Designing an antibody against a cupredoxin domain

A surface of threonines, alanines, a glycine and exposed backbone gives an antibody little to grip. That was the problem at this site on a cupredoxin domain-containing protein from Burkholderiales, where small residues shared the strands and loops with a few larger hydrophobic ones and with charges of both signs.

The target sequence: MKSLQRRRFIQQGIACATGALFAAAGSTALAAESATYALTIHDDKFEPETLQVPAGKRVKIAITNARKSPSEFESAELSREKIVPAGLTLDLWIGPLKPGKYAFFDDFNPAVKGWIEVTAKGQ

The starting antibody Fv: VH: QVQLVQSGAEVKKPGASVKVSCKASGFTLTKNGAHWVRQAPGQRLEWMGWIIFLVGVPIYDAKFQGRVTITRDTSASTAYMELSSLRSEDTAVYYCARLDKDTWEFTVWGQGTLVTVSS VL: DIVMTQSPDSLAVSLGERATINCKSSQSLYLPKFGKNLLAWYQQKPGQPPKLLIYWASTRFSGVPDRFSGSGSGTDFTLTISSLQAEDVAVYYCKQSYDGMTFGGGTKVEIK

Predicted complex (target, then binder):
């Protein structure tokens, strides 16, 4: 009897191969700590303002604070609050989620808003 | 061992530029990259800026805006800091350092690069 | 910009005695949503990069001897070395990270 074991040591950088990639498909190898989905906090916006993620699976968001003071990813719909200090990237796990659009905002800068858009597999 | 290794000391004339490298050894700069901090002789540390390593976007302190350029090479796990239009008061030790996600403070520092600006 | 003021500029203390270093910020460093002050203490010896001692005002970093302690909140902070050792001769810096990053002017600690 053969045992097949697969390890995924590296996630794609900004691109994700599993139909959840938001750039060209491909296995871009990164270190084991690479995030699949990037989100950046700016003084006047989130980048991207709407982040596309797949339904039905747990996903990791790498949140970077490009401001010079603390900010917070906050979402009642996702039941998540994550303070992100200036100059750092921190990981946030969300899901599994049903298809839909989930709002979030920066609680230190509440006019700055964004969305997680969750699509069924295959889109 | 986990460390940041910087390029060697430099002697420059006023008006020149200097480019200092900072390479991760024993780990890979992937998301958090490196911050740059300098210290003139007998003076306090000054934060200069950093690069968001994942996307390659630099963020600068206002004091250095226009003279500093921070870049990275992801395949080499290396960050670079270039300071232009050098003046004698730019004589300092230039450090790269990494913020730690658990403390939010600098827990890994490069050994420092002495840049001497003299005529 | 947040101004960080340390006192004294230098301090001479006998071996085994207490050293007290003060740091004052021009505005509160307390972050209510986190429940911590964004204030750190660093030790720097000649020819070396700084080393983290205390973060969030009062939390000792891993491997730092328990004779080092941080206290204070808001705008007034203190680093205490309860029993000075020879290896504690260094310059000590406070640092805020509430708005940008600003180091204090440093306090040089010497053996009396």

Every structure and outcome here was computed, with no experimental confirmation. A script chose the swaps and applied them to the working design, meaning the best so far. Antibody residues are labelled heavy or light and numbered sequentially along each chain; all other residues are the target's.

1. Against the target, the heavy K31Y design was predicted to perform better than the start. In CDR-H1, the lysine had rested on target T89 and formed a salt bridge with D91, but it also sat near the positive K60. Tyrosine lay against T36 and A62 in a shifted pose. Relief of charge repulsion and a broad ring over small residues may have outweighed the lost salt bridge. This became the working design.

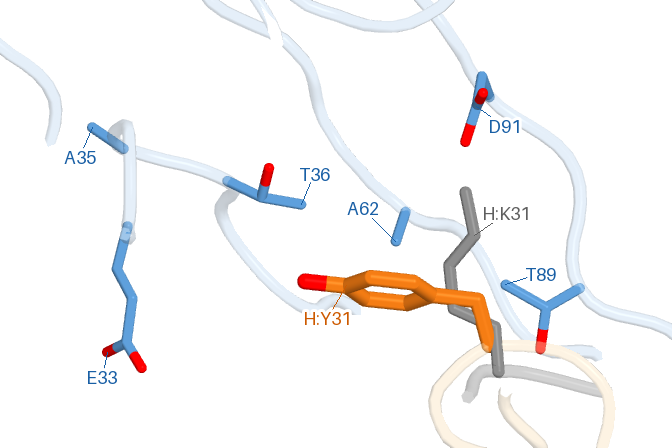
Heavy K31Y, with the old side chain in gray, the new one in orange, and target residues including T36, A62, T89 and D91 in blue. The close-ups each come from a single predicted structure, whose polar contacts are dashed; the text goes by what most predictions agree on, which may be fewer bonds.

2. Predicted affinity after heavy W50H/L99F and light K33H fell sharply. Heavy H50 kept target G87 but no longer reached T64, heavy F99 kept L88 but left G87, and light H33 traded a salt bridge to D107 for a hydrogen bond. The pose moved, taking heavy Y31 off T36 and A62 and breaking the hydrogen bond from heavy H35 to G87. New contacts with T89 and K68 evidently did not compensate, and the swaps were dropped without any one being shown responsible.

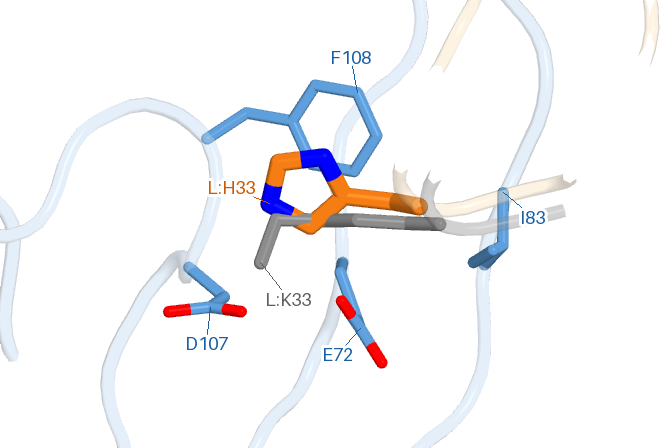
Light K33H beside target E72, I83, D107 and F108.

3. With light D99L, the modelled association seemed to hold. The CDR-L3 aspartate had only grazed target K68 and S69, whereas leucine settled against K68, whose long side chain offers hydrocarbon surface. That contact brought no clear gain, so the working design stayed.

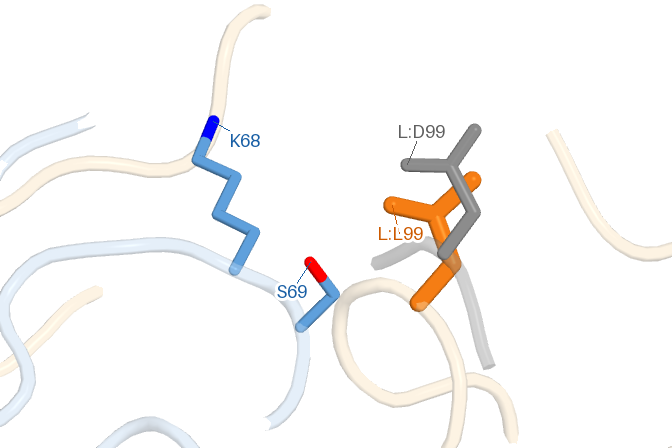
Light D99L beside target K68 and S69.

4. Following heavy N32Q, predicted binding was about unchanged. In the working design, this CDR-H1 asparagine scarcely reached target G87. Glutamine, one carbon longer, hydrogen-bonded to the T89 backbone. Such a bond may do little more than replace one with water, and the swap was not kept.

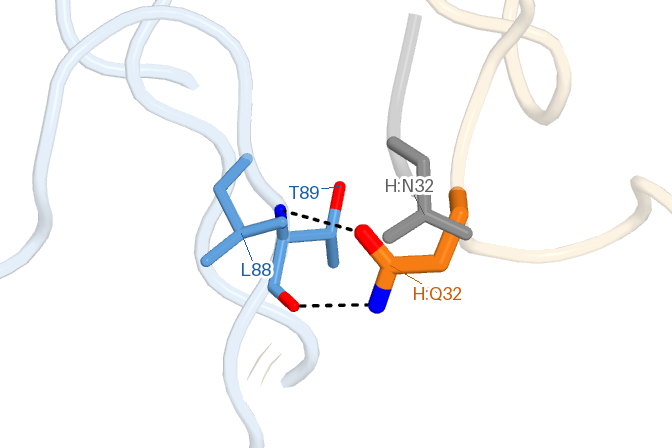
Heavy N32Q beside target L88 and T89.

5. Carrying heavy Y31F/L54I/L99F, the modelled complex appeared less stable than the working design. Heavy F31 lost the tyrosine's hold on target T36 and A62, while heavy I54 still met A38 and heavy F99 still covered G87 and L88. Elsewhere, heavy W50 gained L88 and heavy I52 lost A66. The missing ring contacts were one possible cause, but nothing separated the swaps, and all were discarded.

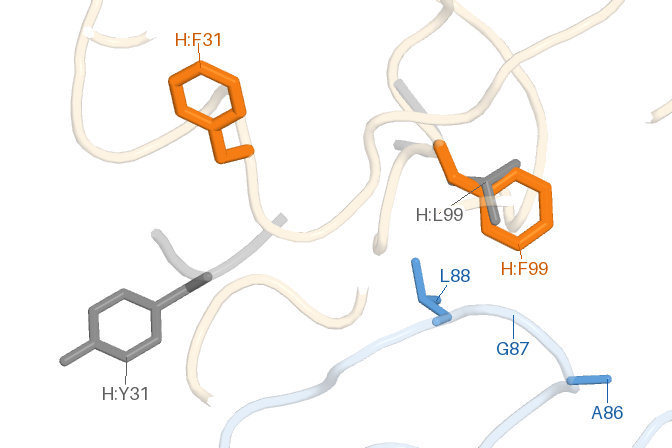
Heavy Y31F/L99F with target A86, G87 and L88, the old binder laid onto the new pose.

6. The design with heavy N32Q/V55T and light D99L was predicted to outperform the working design. Heavy Q32 again bonded to the target's T89 backbone and light L99 leaned on K68, both replacing glancing contacts. Heavy position 55 made no lasting contact as valine or threonine. Small gains from the two previously neutral swaps may have added up, or the threonine may have helped indirectly. All three were carried forward.

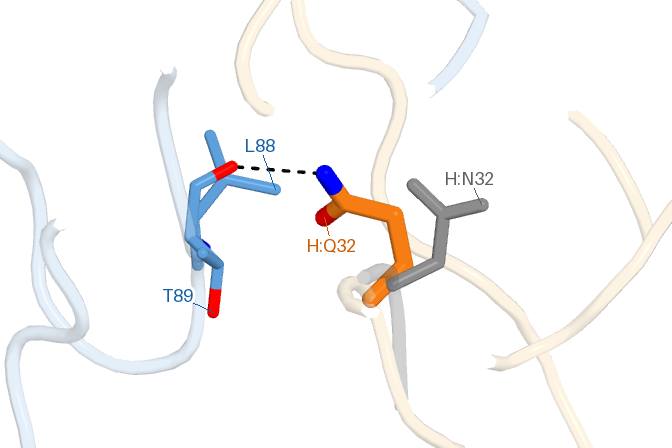
Heavy N32Q with target L88 and T89, the old binder laid onto the new pose.

7. Computed affinity after heavy Y31V/K101Y and light P32D was reduced. By now heavy Y31 lay across target T36, A62 and T89, with hydrogen bonds to T36 and T89; the smaller valine retained only the T89 packing. Heavy Y101 met L90, which the lysine had merely brushed, and light position 32 remained unengaged. Losing the ring at heavy position 31 was a plausible but unisolated cause, and the set was dropped.

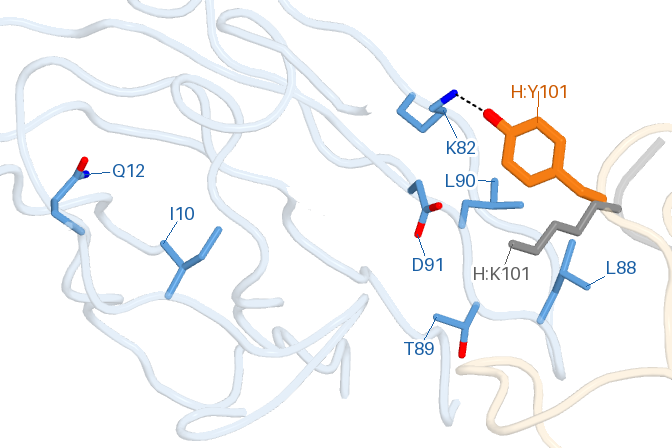
Heavy K101Y near target L88, T89, L90 and D91.

8. With heavy Y31F/D102L and light F34N, the predicted association seemed to hold. Phenylalanine at heavy position 31 again found no steady partner, heavy position 102 had none before or after, and light N34 touched target I83 as its predecessor had. In a shifted pose, light K33 gained a salt bridge to E72 and contact with I83, perhaps offsetting the lost tyrosine contacts. The working design stood.

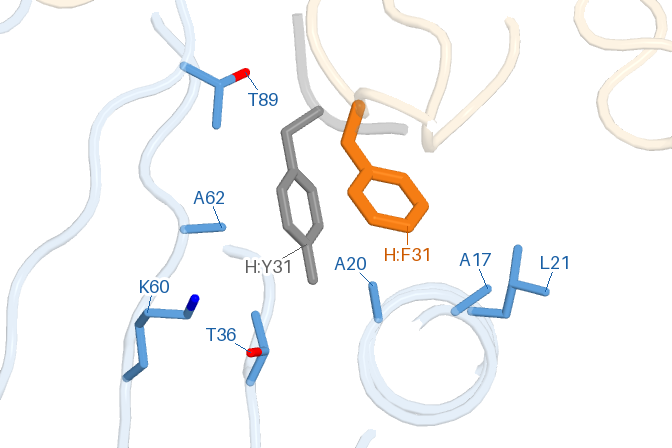
Heavy Y31F near target T36, K60, A62 and T89.

9. Following heavy K101L/W104M and light K33R, predicted binding was severely impaired. Heavy W104 in CDR-H3 had covered target P85 and L88, light K33 had paired with D107 and rested on F108, and heavy K101 had only skimmed the surface. The new design could not be placed reliably on the target, so its contacts offered no explanation. It was set aside.

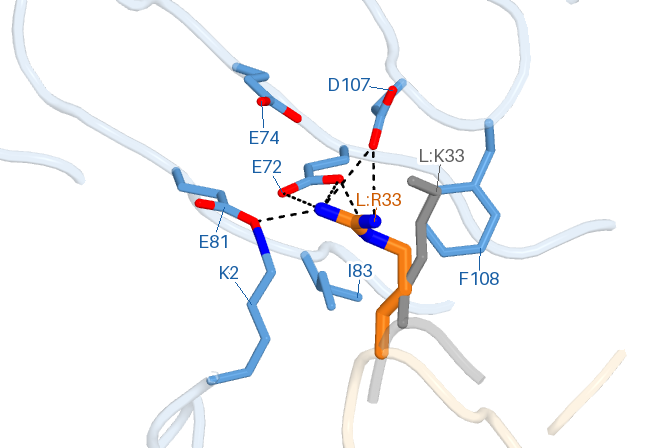
Light K33R with target E72, I83, D107 and F108.

10. Carrying heavy D100Y, the modelled complex appeared about as stable as the working design. Although the pose moved, tyrosine only grazed target L88, just as aspartate had. The ring apparently found nothing useful to cover and was not kept.

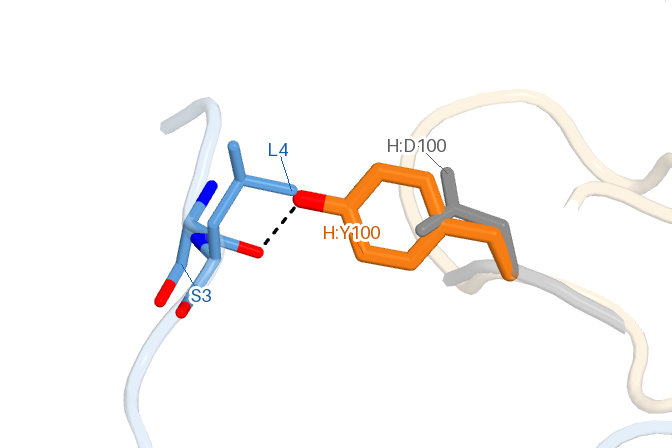
Heavy D100Y with target S3 and L4, the old binder laid onto the new pose.

11. Against the target, heavy I52V was predicted to perform on par with the working design. The shorter CDR-H2 side chain still reached target T64, and heavy I59 picked up K68. Either branched hydrophobic residue seemed adequate, and isoleucine stayed.

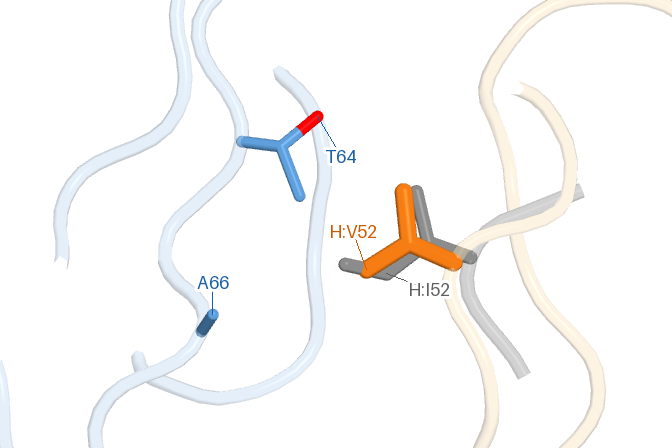
Heavy I52V beside target T64 and A66.

12. Expected affinity after heavy I59A/D100I/W104I dropped steeply. Heavy I104 kept target L88 but lost P85, heavy A59 touched K68 in place of A66, and heavy I100 lost even its faint contact with L88. As the pose shifted, heavy H35 let go of G87 and heavy W50 moved from T64 to A66, while light K33 gained a salt bridge to E81. The broad tryptophan at heavy position 104 may have steadied the interface, though it was not changed alone. None of these swaps was retained.

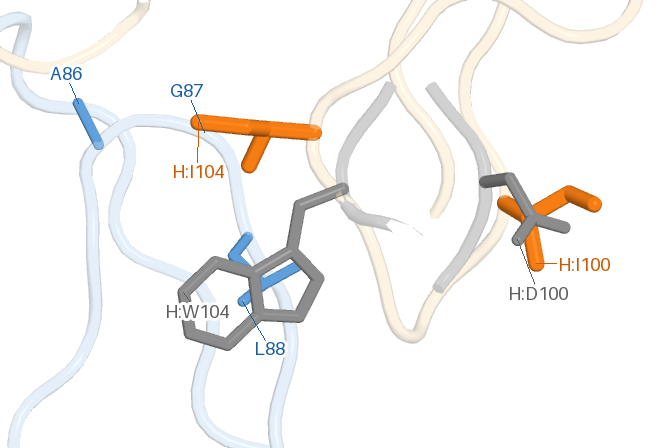
Heavy D100I/W104I with target A86, G87 and L88, the old binder laid onto the new pose.

13. With heavy D102N, the computed association seemed unchanged. Neither residue engaged the target consistently, which suggested that this charge mattered little. The aspartate remained.

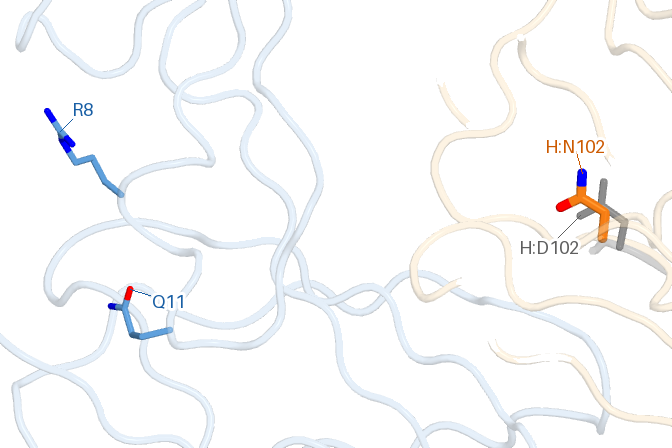
Heavy D102N with target R8 and Q11.

14. Following heavy K101E, the complex showed improved predicted binding. Lysine had hovered at the edge of the target strand from L88 to D91, whereas glutamate settled against L90. The pose adjusted: heavy Y31 exchanged its backbone hydrogen bond with T89 for bonds to K60 and D91, and heavy Q32 reached L88. Glutamate formed no salt bridge, so the benefit may have come from this wider resettling. It became the working design.

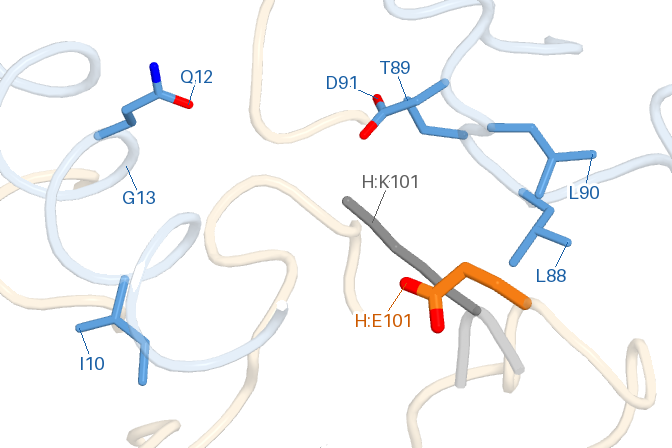
Heavy K101E near target L88, T89, L90 and D91.

15. Carrying heavy L99H, the modelled complex appeared less stable than the working design. Leucine had covered target G87 and L88. Histidine kept L88 and replaced the G87 packing with a hydrogen bond to its backbone, while heavy Q32 lost L88. Leucine's shape and nonpolar surface probably suited this spot better than a rigid ring, so it stayed.

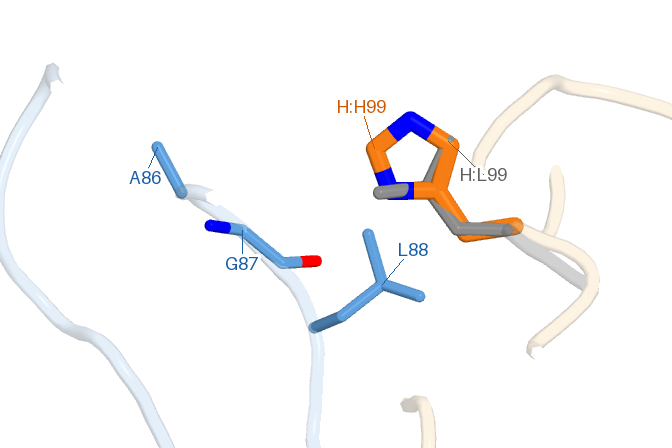
Heavy L99H beside target A86, G87 and L88.

The best overall was design 14, which carried heavy K31Y/N32Q/V55T/K101E and light D99L. It had a confidently modelled interface and was predicted to bind far better than the start.

Its sequence: VH: QVQLVQSGAEVKKPGASVKVSCKASGFTLTYQGAHWVRQAPGQRLEWMGWIIFLTGVPIYDAKFQGRVTITRDTSASTAYMELSSLRSEDTAVYYCARLDEDTWEFTVWGQGTLVTVSS VL: DIVMTQSPDSLAVSLGERATINCKSSQSLYLPKFGKNLLAWYQQKPGQPPKLLIYWASTRFSGVPDRFSGSGSGTDFTLTISSLQAEDVAVYYCKQSYLGMTFGGGTKVEIK

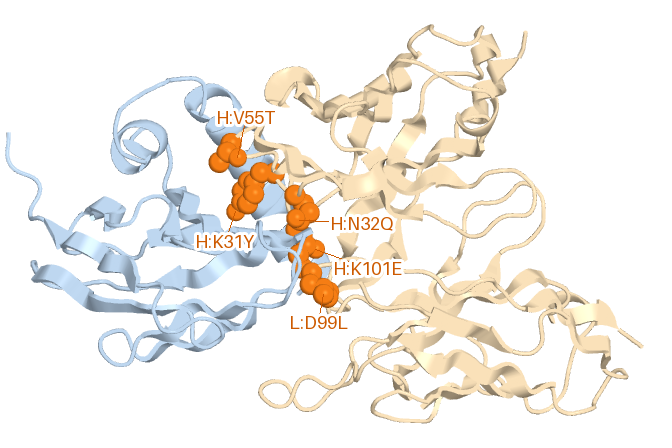
The whole final complex, with the target in pale blue, the binder in pale orange, and side chains that differ from the start as orange spheres.

The predictions favored a binder that covered the target's strand from G87 to D91 with fitted side chains and bonded to its backbone. Heavy W50 and heavy L99 supplied hydrophobic cover over G87 and L88, and heavy W104 spanned I83, P85 and L88. Heavy H35 and heavy Q32 supplied hydrogen bonds to the backbone. The clearest individual gains came from replacing lysines, with tyrosine at heavy position 31, near K60 and D91, and glutamate at heavy position 101, against L90. On the target's loops, the favored design kept a positive light K33 opposite D107, with light L31 on P70 and F108 and light L99 on K68.

The predictions disfavored rings at heavy position 99, most directly histidine. Shrinking heavy W50 or heavy W104, or replacing light K33, also looked risky, though that evidence came only from combined swaps. Heavy positions 52, 100 and 102 tolerated the single swaps tried but gained nothing from them.